# Designing a nanobody against a DUF1122 protein

The target is a DUF1122 domain-containing protein from a Nitrospirota bacterium.

Target sequence: MKEGETLLNKILNLFKDTEVSGTVLTTKDLGPGRYIEERDLEVFVRKGNDEQHLLYLKVFNGRPPYYRPWIEVFGINPDVEFFGTFIEDTVFKKLSEALGPGESIFIEYGLDHETRSALQRGQHPEKTRLGSKLLQLGFRWFKDWYFPEGAMEGGQKLQAQK

Starting nanobody, numbered sequentially rather than by an antibody scheme: QVQLVESGGGSVQAGGSLRLSCAASGNFSSLKQYGWFRQAPGKEREGVAALSIKDGSTYYADSVKGRFTVSLDNAKNTVYLQMNSLKPEDTALYYCAAIRPTIKGSPLRARGYPYWGQGTQVTVSA

The predicted pose of the binder on its target:
């Protein structure tokens, strides 16, 4: 009983040409990433005849029980409305379904102006627009990994853990 | 579907120059940012230079500023790294990387790039 057990396989199955309100989410496997056990995916949106890049996923399958699986969401297309939309809801609902207890997602939130402003004012991550959405989807622990000046390693990342 | 192929590496004496090329093919027309990275044996891959197509912005690591220049030839879908005043510490395997949107955060951060070439070797003799 090993098929469908990896985080990558769960995500690929959940994202197979999903239609939501006339929008189709399509996923392309980009192959191994730079880290051990990393697999990179590209997610596109298609509406009618138009297909656009939406975001990338770094998927770390981990090695349970030693290392937990996790996901990084990055490279969100600024020309596609993602944050605060039904596309955001669909993507994070699927990622939440793929993640088990104690597993995390890390999200580049810089294009989410409302969430970014709230965090800059010191609002607790789970009470921000993005954090509260993730809380509704089953995430229970939150951390803002912001490094001043968009430091070389950080950027604006929100961690949400199931 | 996006392919990046580096060329132009080789051996040169200190003080010399080389120009690296990164040719993009496949579904490359929506690529908005390119980066050059390098990795010496036993070291982590480090960002060298980057170029945003959207606004023409360029970025350089402090160690190469003033010596290296990144540029784009749109007609050839090729990004160049002109490397002048080369030093032995510039010896490394050089990689081209790309991403479709211009990313937030540092353009010299390797984790920000999903597409990579195979690399081209640069060796600088004392």
């Amino acid at each position: 009983m090993k098929e469908g057990e990896t985080l990558l396989n769960k995500i690929l199955n959940l994202f197979k040409d999903t239609e939501v309100s006339g929008t189709v989410l399509t996923t392309k496997d980009l192959g191994p990433g730079r880290y051990i056990e990393e697999r990179d995916l590209e997610v596109f949106v298609r509406k009618g005849n138009d297909e656009q890049h939406l975001l990338y996923l770094k998927v770390f399958n981990g090695r349970p029980p030693y290392y937990r699986p996790w996901i990084e969401v990055f490279g969100i297309n600024p020309d596609v409305e993602f944050f605060g939309t039904f596309i955001e809801d669909t993507v994070f609902k699927k990622l939440s379904e793929a993640l088990g207890p104690g597993e995390s997602i890390f999200i580049e939130y810089g294009l989410d102006h409302e969430t970014r402003s709230a965090l800059q004012r010191g609002q607790h991550p789970e009470k921000t627009r993005l954090g509260s959405k993730l809380l509704q989807l089953g995430f229970r622990w939150f951390k803002d990994w912001y490094f001043p000046e968009g430091a070389m390693e950080g950027g604006q990342k929100l961690q949400a853990q199931k | 579907q996006v392919q990046l192929v580096e060329s132009g590496g080789g051996s040169v004496q200190a003080g010399g120059s080389l120009r690296l090329s990164c040719a993009a093919s496949g579904n490359f027309s929506s690529l908005k940012q390119y980066g050059w990275f390098r990795q010496a044996p036993g070291k982590e891959r480090e960002g060298v230079a980057a170029l945003s197509i959207k606004d023409g912005s360029t970025y350089y690591a402090d160690s190469v500023k003033g010596r290296f220049t990144v540029s784009l030839d749109n007609a050839k879908n090729t990004v160049y790294l002109q490397m002048n005043s080369l030093k032995p510490e510039d010896t490394a395997l050089y990689y081209c990387a790309a991403i479709r949107p211009t990313i937030k955060g540092s353009p010299l951060r390797a984790r920000g790039y999903p597409y990579w070439g195979q690399g081209t070797q640069v060796t600088v003799s004392a």

All structures and effects on binding are computed predictions, and none has been checked by experiment.

## 1. Pro114Leu/Tyr115Lys

Q: In the binder's CDR3 loop, Pro114 rests against target Tyr56 and Phe74, while Tyr115 touches target Leu30 and Tyr56 and hydrogen-bonds to Glu42. How does Pro114Leu/Tyr115Lys compare with the starting design, the first baseline?

A: It ranks far lower and is dropped. The model finds no reliable way to dock it. Lost aromatic packing or added bulk could be responsible, but the replacements cannot be judged separately.

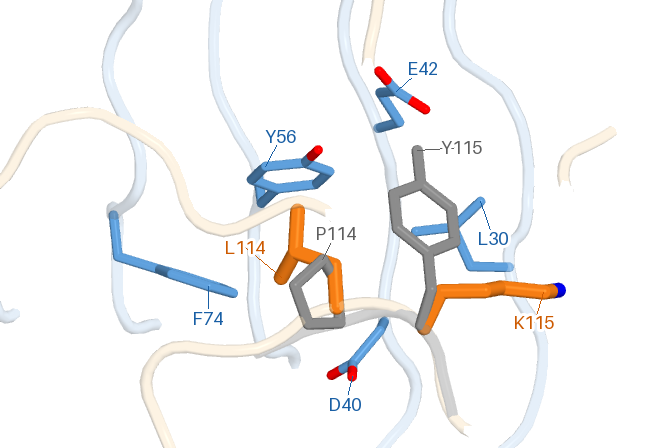
Pro114Leu/Tyr115Lys, with old side chains in gray, new ones in orange, and target Leu30, Glu42, Tyr56 and Phe74 in blue. In every panel, a dashed line is a polar contact in that particular model; only those that persist from model to model count as bonds in the text.

## 2. Arg100Gly

Q: CDR3 Arg100 forms a salt bridge with target Glu42, lies against His53 and makes a backbone hydrogen bond with Tyr56. What does Arg100Gly do?

A: The modelled interaction gets much weaker, so Arg100 stays. The mutant's placement is uncertain. Glycine cannot supply the charge or the packing, and it may also loosen the loop.

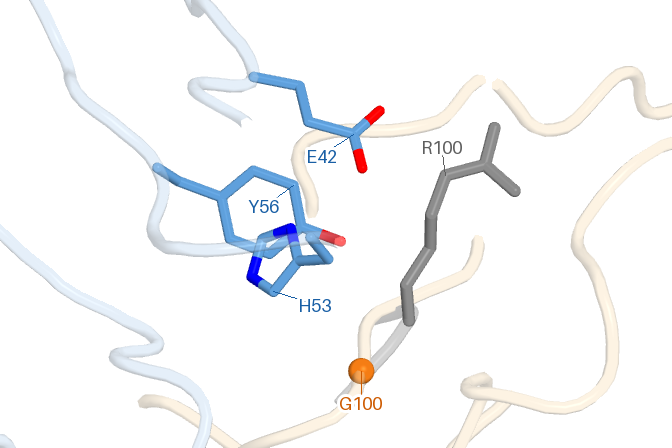
Arg100Gly beside target Glu42, His53 and Tyr56.

## 3. Arg109Leu/Pro114Thr

Q: CDR3 Arg109 pairs with target Glu108 and touches Glu153, but sits near the like charge of Lys157. Binder Pro114 meets target Tyr56 and Phe74. How does Arg109Leu/Pro114Thr fare?

A: It scores far below the baseline, and neither replacement is kept. No dependable complex emerges. Leucine cannot form a salt bridge and branched threonine may fit the rings poorly, so either could contribute.

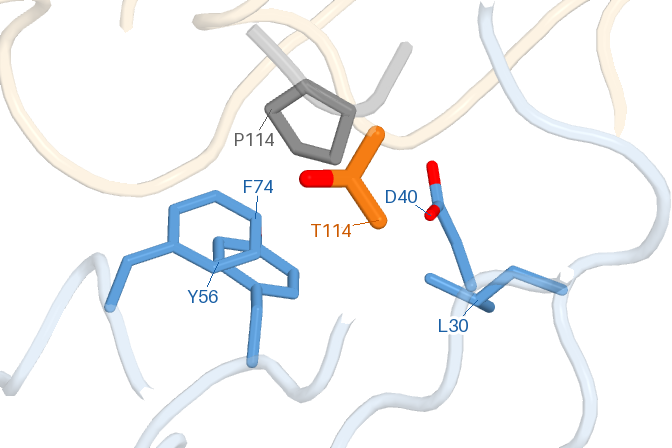
Pro114Thr near target Leu30, Asp40, Tyr56 and Phe74.

## 4. Tyr115Asp

Q: Binder Tyr115 lies against target Leu30 and Tyr56 and hydrogen-bonds to Glu42. What follows from Tyr115Asp?

A: The mutant comes out far behind in the prediction, and tyrosine remains. Its contacts cannot be read reliably, but aspartate probably gives up the ring's packing while bringing negative charge toward target Glu42.

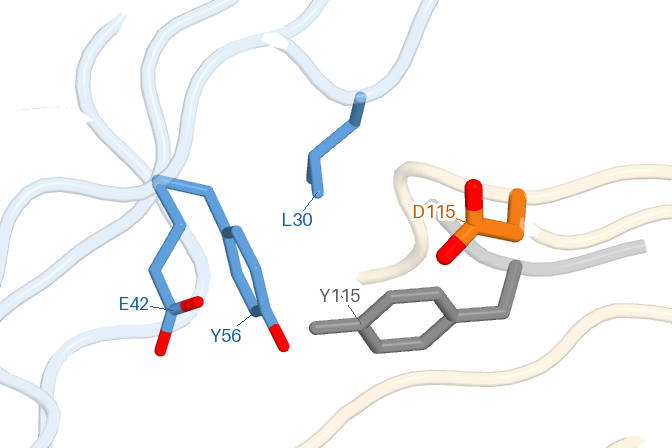
Tyr115Asp with target Leu30, Glu42 and Tyr56.

## 5. Pro114Gln

Q: The compact ring of binder Pro114 sits against target Tyr56 and Phe74. Where does Pro114Gln rank?

A: It ranks far lower, leaving the baseline unchanged. The model cannot place it with confidence. A longer, polar side chain plausibly has too little room against these aromatic rings.

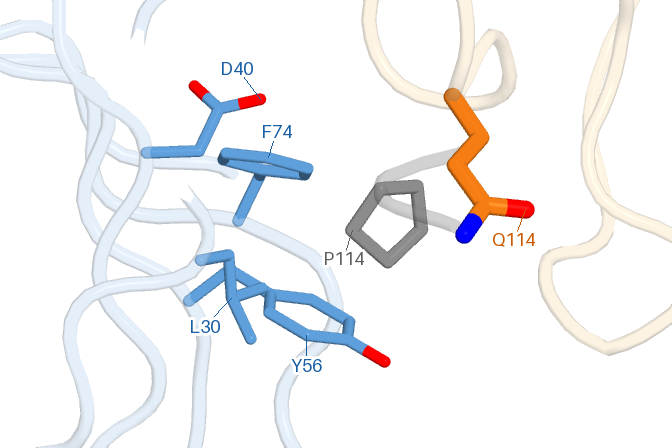
Pro114Gln among target Leu30, Asp40, Tyr56 and Phe74.

## 6. Arg100Phe

Q: Binder Arg100 both packs against target His53 and pairs with Glu42. What happens with Arg100Phe?

A: The mutant scores below the baseline and is set aside, though it loses less than the glycine mutant. Its docking is unresolved. Phenylalanine may preserve some packing, but it offers the glutamate no positive charge.

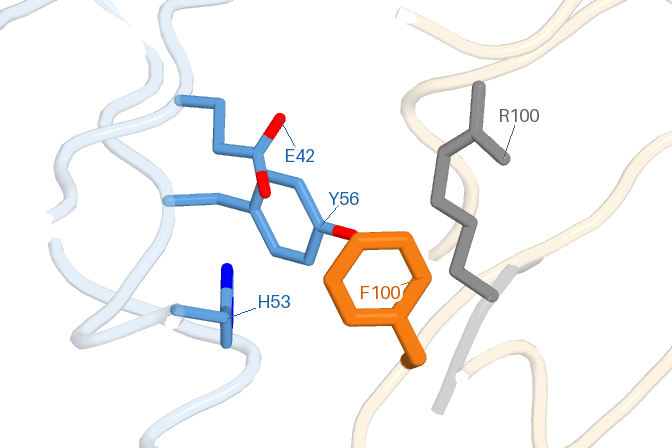
Arg100Phe next to target Glu42, His53 and Tyr56.

## 7. Arg100Gln

Q: Arg100Gln puts a neutral hydrogen-bonding side chain where the binder meets target Glu42 and His53. How does it compare?

A: It falls far behind in the prediction, and arginine is retained. No trustworthy arrangement is found. Glutamine is shorter and uncharged, suggesting that polarity alone is not enough here.

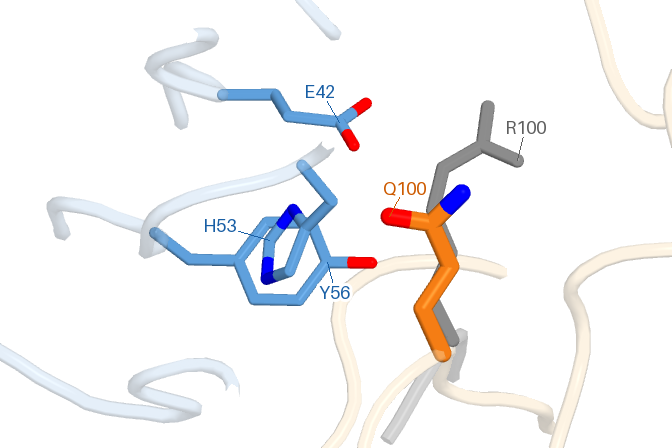
Arg100Gln with target Glu42, His53 and Tyr56.

## 8. Ile99Phe/Ala110Ile

Q: In CDR3, Ile99 contacts target Tyr56 and Ala110 contacts target Arg34. What is the effect of enlarging both through Ile99Phe/Ala110Ile?

A: The modelled interaction gets much weaker, and the pair is discarded. The binder has no well-defined position. Crowding at either site is a possible cause.

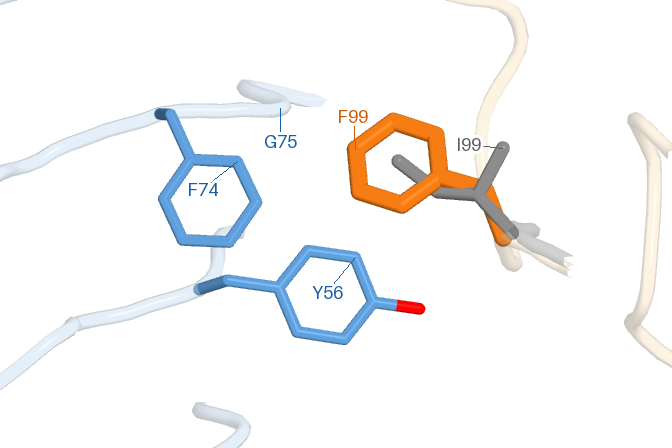
Ile99Phe near target Tyr56, Phe74 and Gly75.

## 9. Pro114Glu

Q: Pro114Glu places an acid where the binder touches target Tyr56 and Phe74. How does it score?

A: It scores far below the baseline and is not adopted. The complex is too uncertain to interpret. Glutamate may be too long for the site, and target Asp40 and Glu42 nearby could repel it.

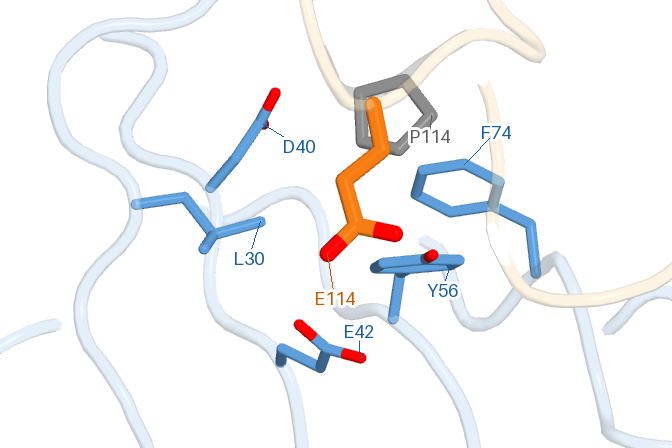
Pro114Glu overlaid near target Asp40, Glu42, Tyr56 and Phe74.

## 10. Pro101Gln/Arg109Lys

Q: CDR3 Pro101 lies against target His53 and Gly75, and binder Arg109 forms a salt bridge with target Glu108. What does Pro101Gln/Arg109Lys bring?

A: The pair ranks far lower, so the baseline holds. No convincing docking results. Losing proline may relax the loop, and lysine keeps arginine's charge without its geometry, but neither effect is isolated.

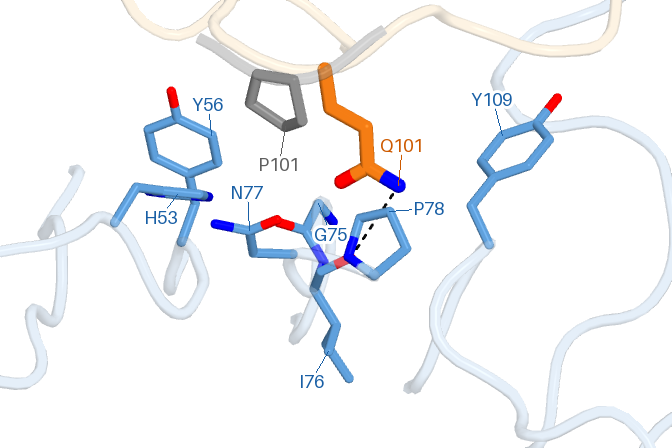
Pro101Gln beside target His53, Tyr56, Gly75 and Pro78.

## 11. Pro114Tyr

Q: Binder Pro114 touches two aromatic target residues, Tyr56 and Phe74. What if Pro114Tyr adds another aromatic ring?

A: This mutant comes out far behind in the prediction and is dropped. Its orientation on the target is unclear. Aromatic rings can stack, but tyrosine is probably too bulky for this spot.

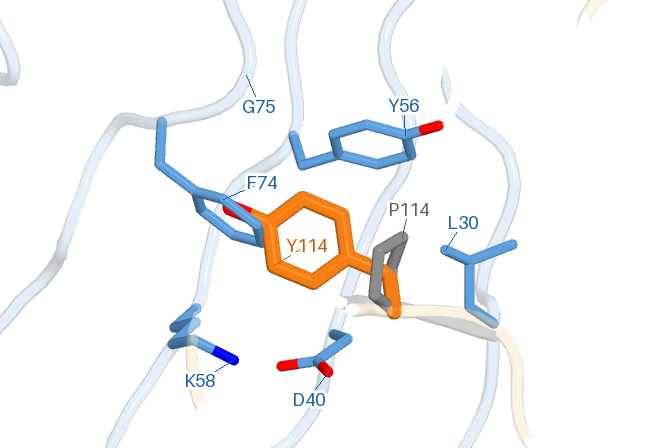
Pro114Tyr overlaid near target Tyr56, Lys58 and Phe74.

## 12. Gly112Thr/Tyr115Arg

Q: CDR3 Gly112 only grazes target Phe74, whereas binder Tyr115 engages target Leu30, Glu42 and Tyr56. How does Gly112Thr/Tyr115Arg fare?

A: It scores far below the baseline, and both replacements are left behind. The model offers no firm contacts. Losing the tyrosine is a plausible cause, given Tyr115Asp, although threonine may contribute.

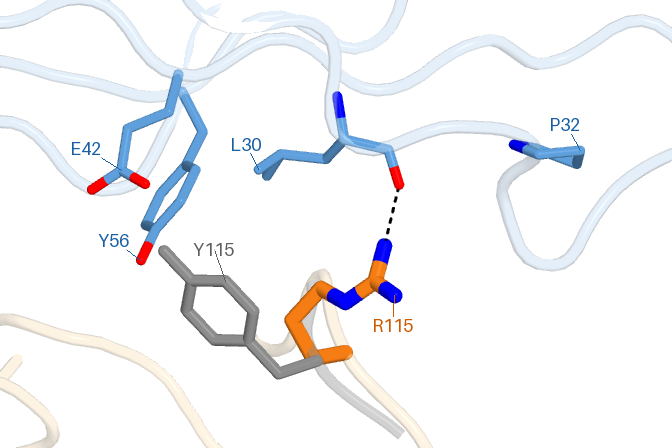
Tyr115Arg with target Leu30, Pro32, Glu42 and Tyr56.

## 13. Ser106Asn

Q: CDR3 Ser106 makes only marginal contact with target Met152. What does Ser106Asn do?

A: The modelled interaction gets stronger, and this mutant becomes the baseline. Asn106 hydrogen-bonds to target Glu149. Its amide reaches farther than serine's hydroxyl, which likely lets it add a polar contact at the edge of the interface.

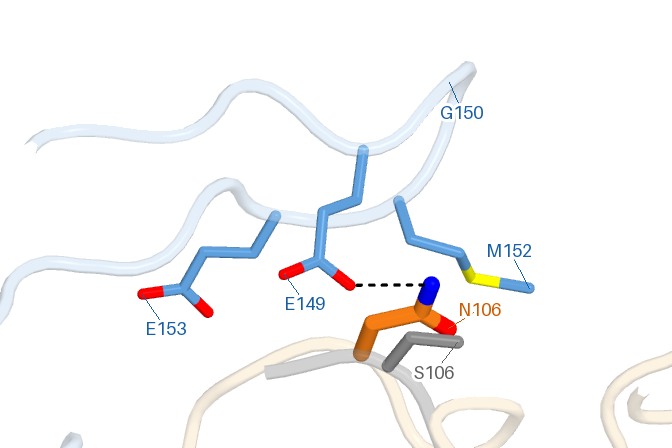
Ser106Asn near target Glu149, Gly150, Met152 and Glu153.

## 14. Arg100Asn/Leu108Ile

Q: In this baseline, binder Arg100 contacts target His53 and Tyr56 and pairs with Glu42. CDR3 Leu108 has no consistent partner on the target. Where does Arg100Asn/Leu108Ile rank?

A: It ranks far lower and is not carried forward. No bound arrangement is predicted reliably. The earlier replacements at position 100 point to the missing arginine, though an effect of Ile108 on the loop cannot be excluded.

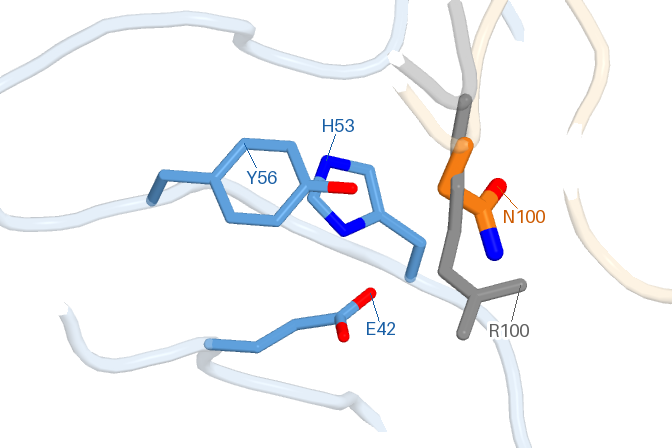
Arg100Asn beside target Glu42, His53 and Tyr56.

## 15. Pro114Arg

Q: Binder Pro114 still rests on target Tyr56 and Phe74. What is the effect of Pro114Arg?

A: The modelled interaction gets much weaker, so the baseline stands. The mutant's position is in doubt. Arginine's size is a likely obstacle, and its charge may also suit nearby target Lys58 poorly.

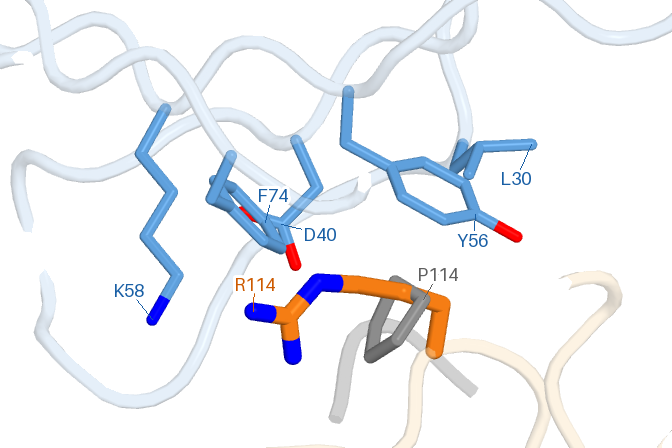
Pro114Arg among target Asp40, Tyr56, Lys58 and Phe74.

## 16. Gly112Asp/Pro114Ala

Q: Binder Gly112 brushes target Phe74, and binder Pro114 contacts both that ring and target Tyr56. How does Gly112Asp/Pro114Ala compare?

A: It comes out ahead in the prediction, and both replacements join Asn106 in the baseline. Asp112 still only skims target Phe74, and Ala114 keeps the packing with Tyr56 but not with Phe74. Binder Pro101 also loses its contact with target His53. These contacts do not explain the gain, and neither replacement can be credited alone. Alanine may simply be small enough to fit where larger residues do not.

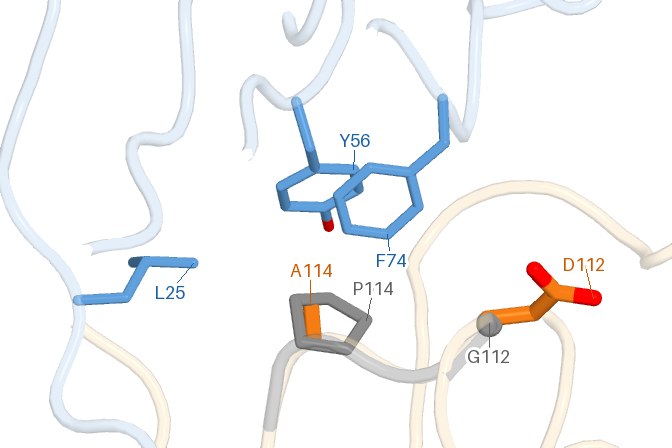
Gly112Asp/Pro114Ala overlaid near target Leu25, Tyr56 and Phe74.

## 17. Lys104His

Q: CDR3 Lys104 lightly touches target Met152. What happens with Lys104His?

A: The mutant scores below the baseline, and lysine stays. His104 makes a similarly faint contact with Met152, so the contacts leave the loss unexplained. Reduced positive charge near target Glu153 is one possibility.

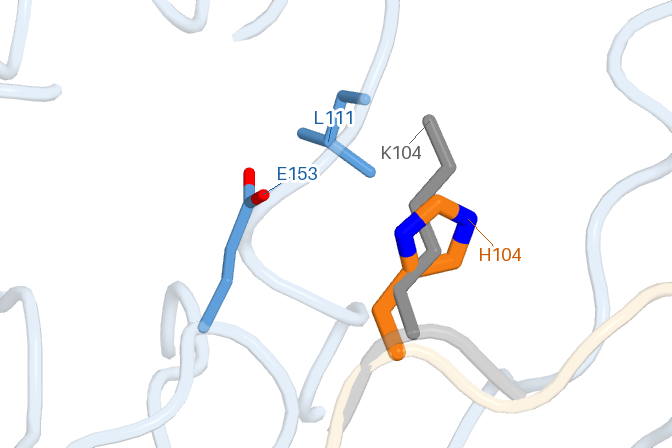
Lys104His with target Leu111 and Glu153.

## The resulting design

The best design carries Ser106Asn/Gly112Asp/Pro114Ala. It ranks far higher than the starting nanobody, and its interface is predicted with confidence.

Final sequence: QVQLVESGGGSVQAGGSLRLSCAASGNFSSLKQYGWFRQAPGKEREGVAALSIKDGSTYYADSVKGRFTVSLDNAKNTVYLQMNSLKPEDTALYYCAAIRPTIKGNPLRARDYAYWGQGTQVTVSA

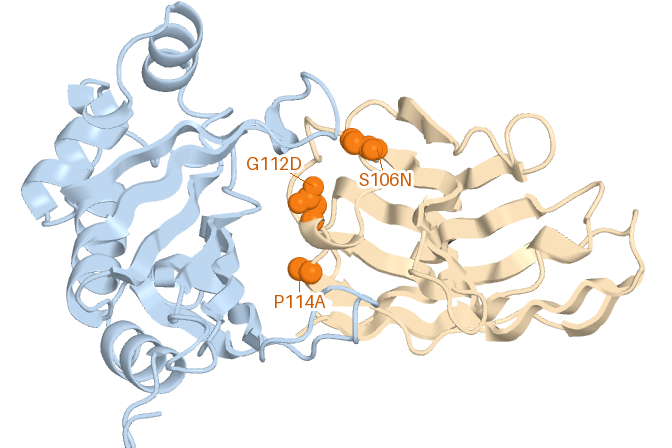
The whole final complex, with the target pale blue, the binder pale orange and the side chains of Ser106Asn/Gly112Asp/Pro114Ala as orange spheres.

## What this target wants from a binder

The predictions favor a CDR3 that fits closely around target Tyr56, using binder Ile99, a compact residue at 114 and Tyr115. In the final model, Ile99 also meets target Phe74, while Tyr115 touches target Leu25 and hydrogen-bonds to Glu42 and Tyr56. Binder Pro101 rests on target Gly75. From the framework, Tyr95 and Trp116 lie against target Lys28, and Arg45 hydrogen-bonds to the backbone of target Asp29.

Around this patch, the favored design pairs binder arginines with target glutamates: Arg100 with Glu42, Arg111 with Glu72, and Arg109 now with Glu149. The case for arginine is clearest at position 100, where every replacement tried ranks lower. Asparagine is favored at binder position 106, although its hydrogen bond to target Glu149 is not among the final model's main contacts. Lysine is preferred to histidine at 104, and Asp112 is supported only together with Ala114.

The predictions argue against removing the binder's long, positive side chain at 100, exchanging Tyr115 for a charged residue, or putting anything bulkier than proline at 114.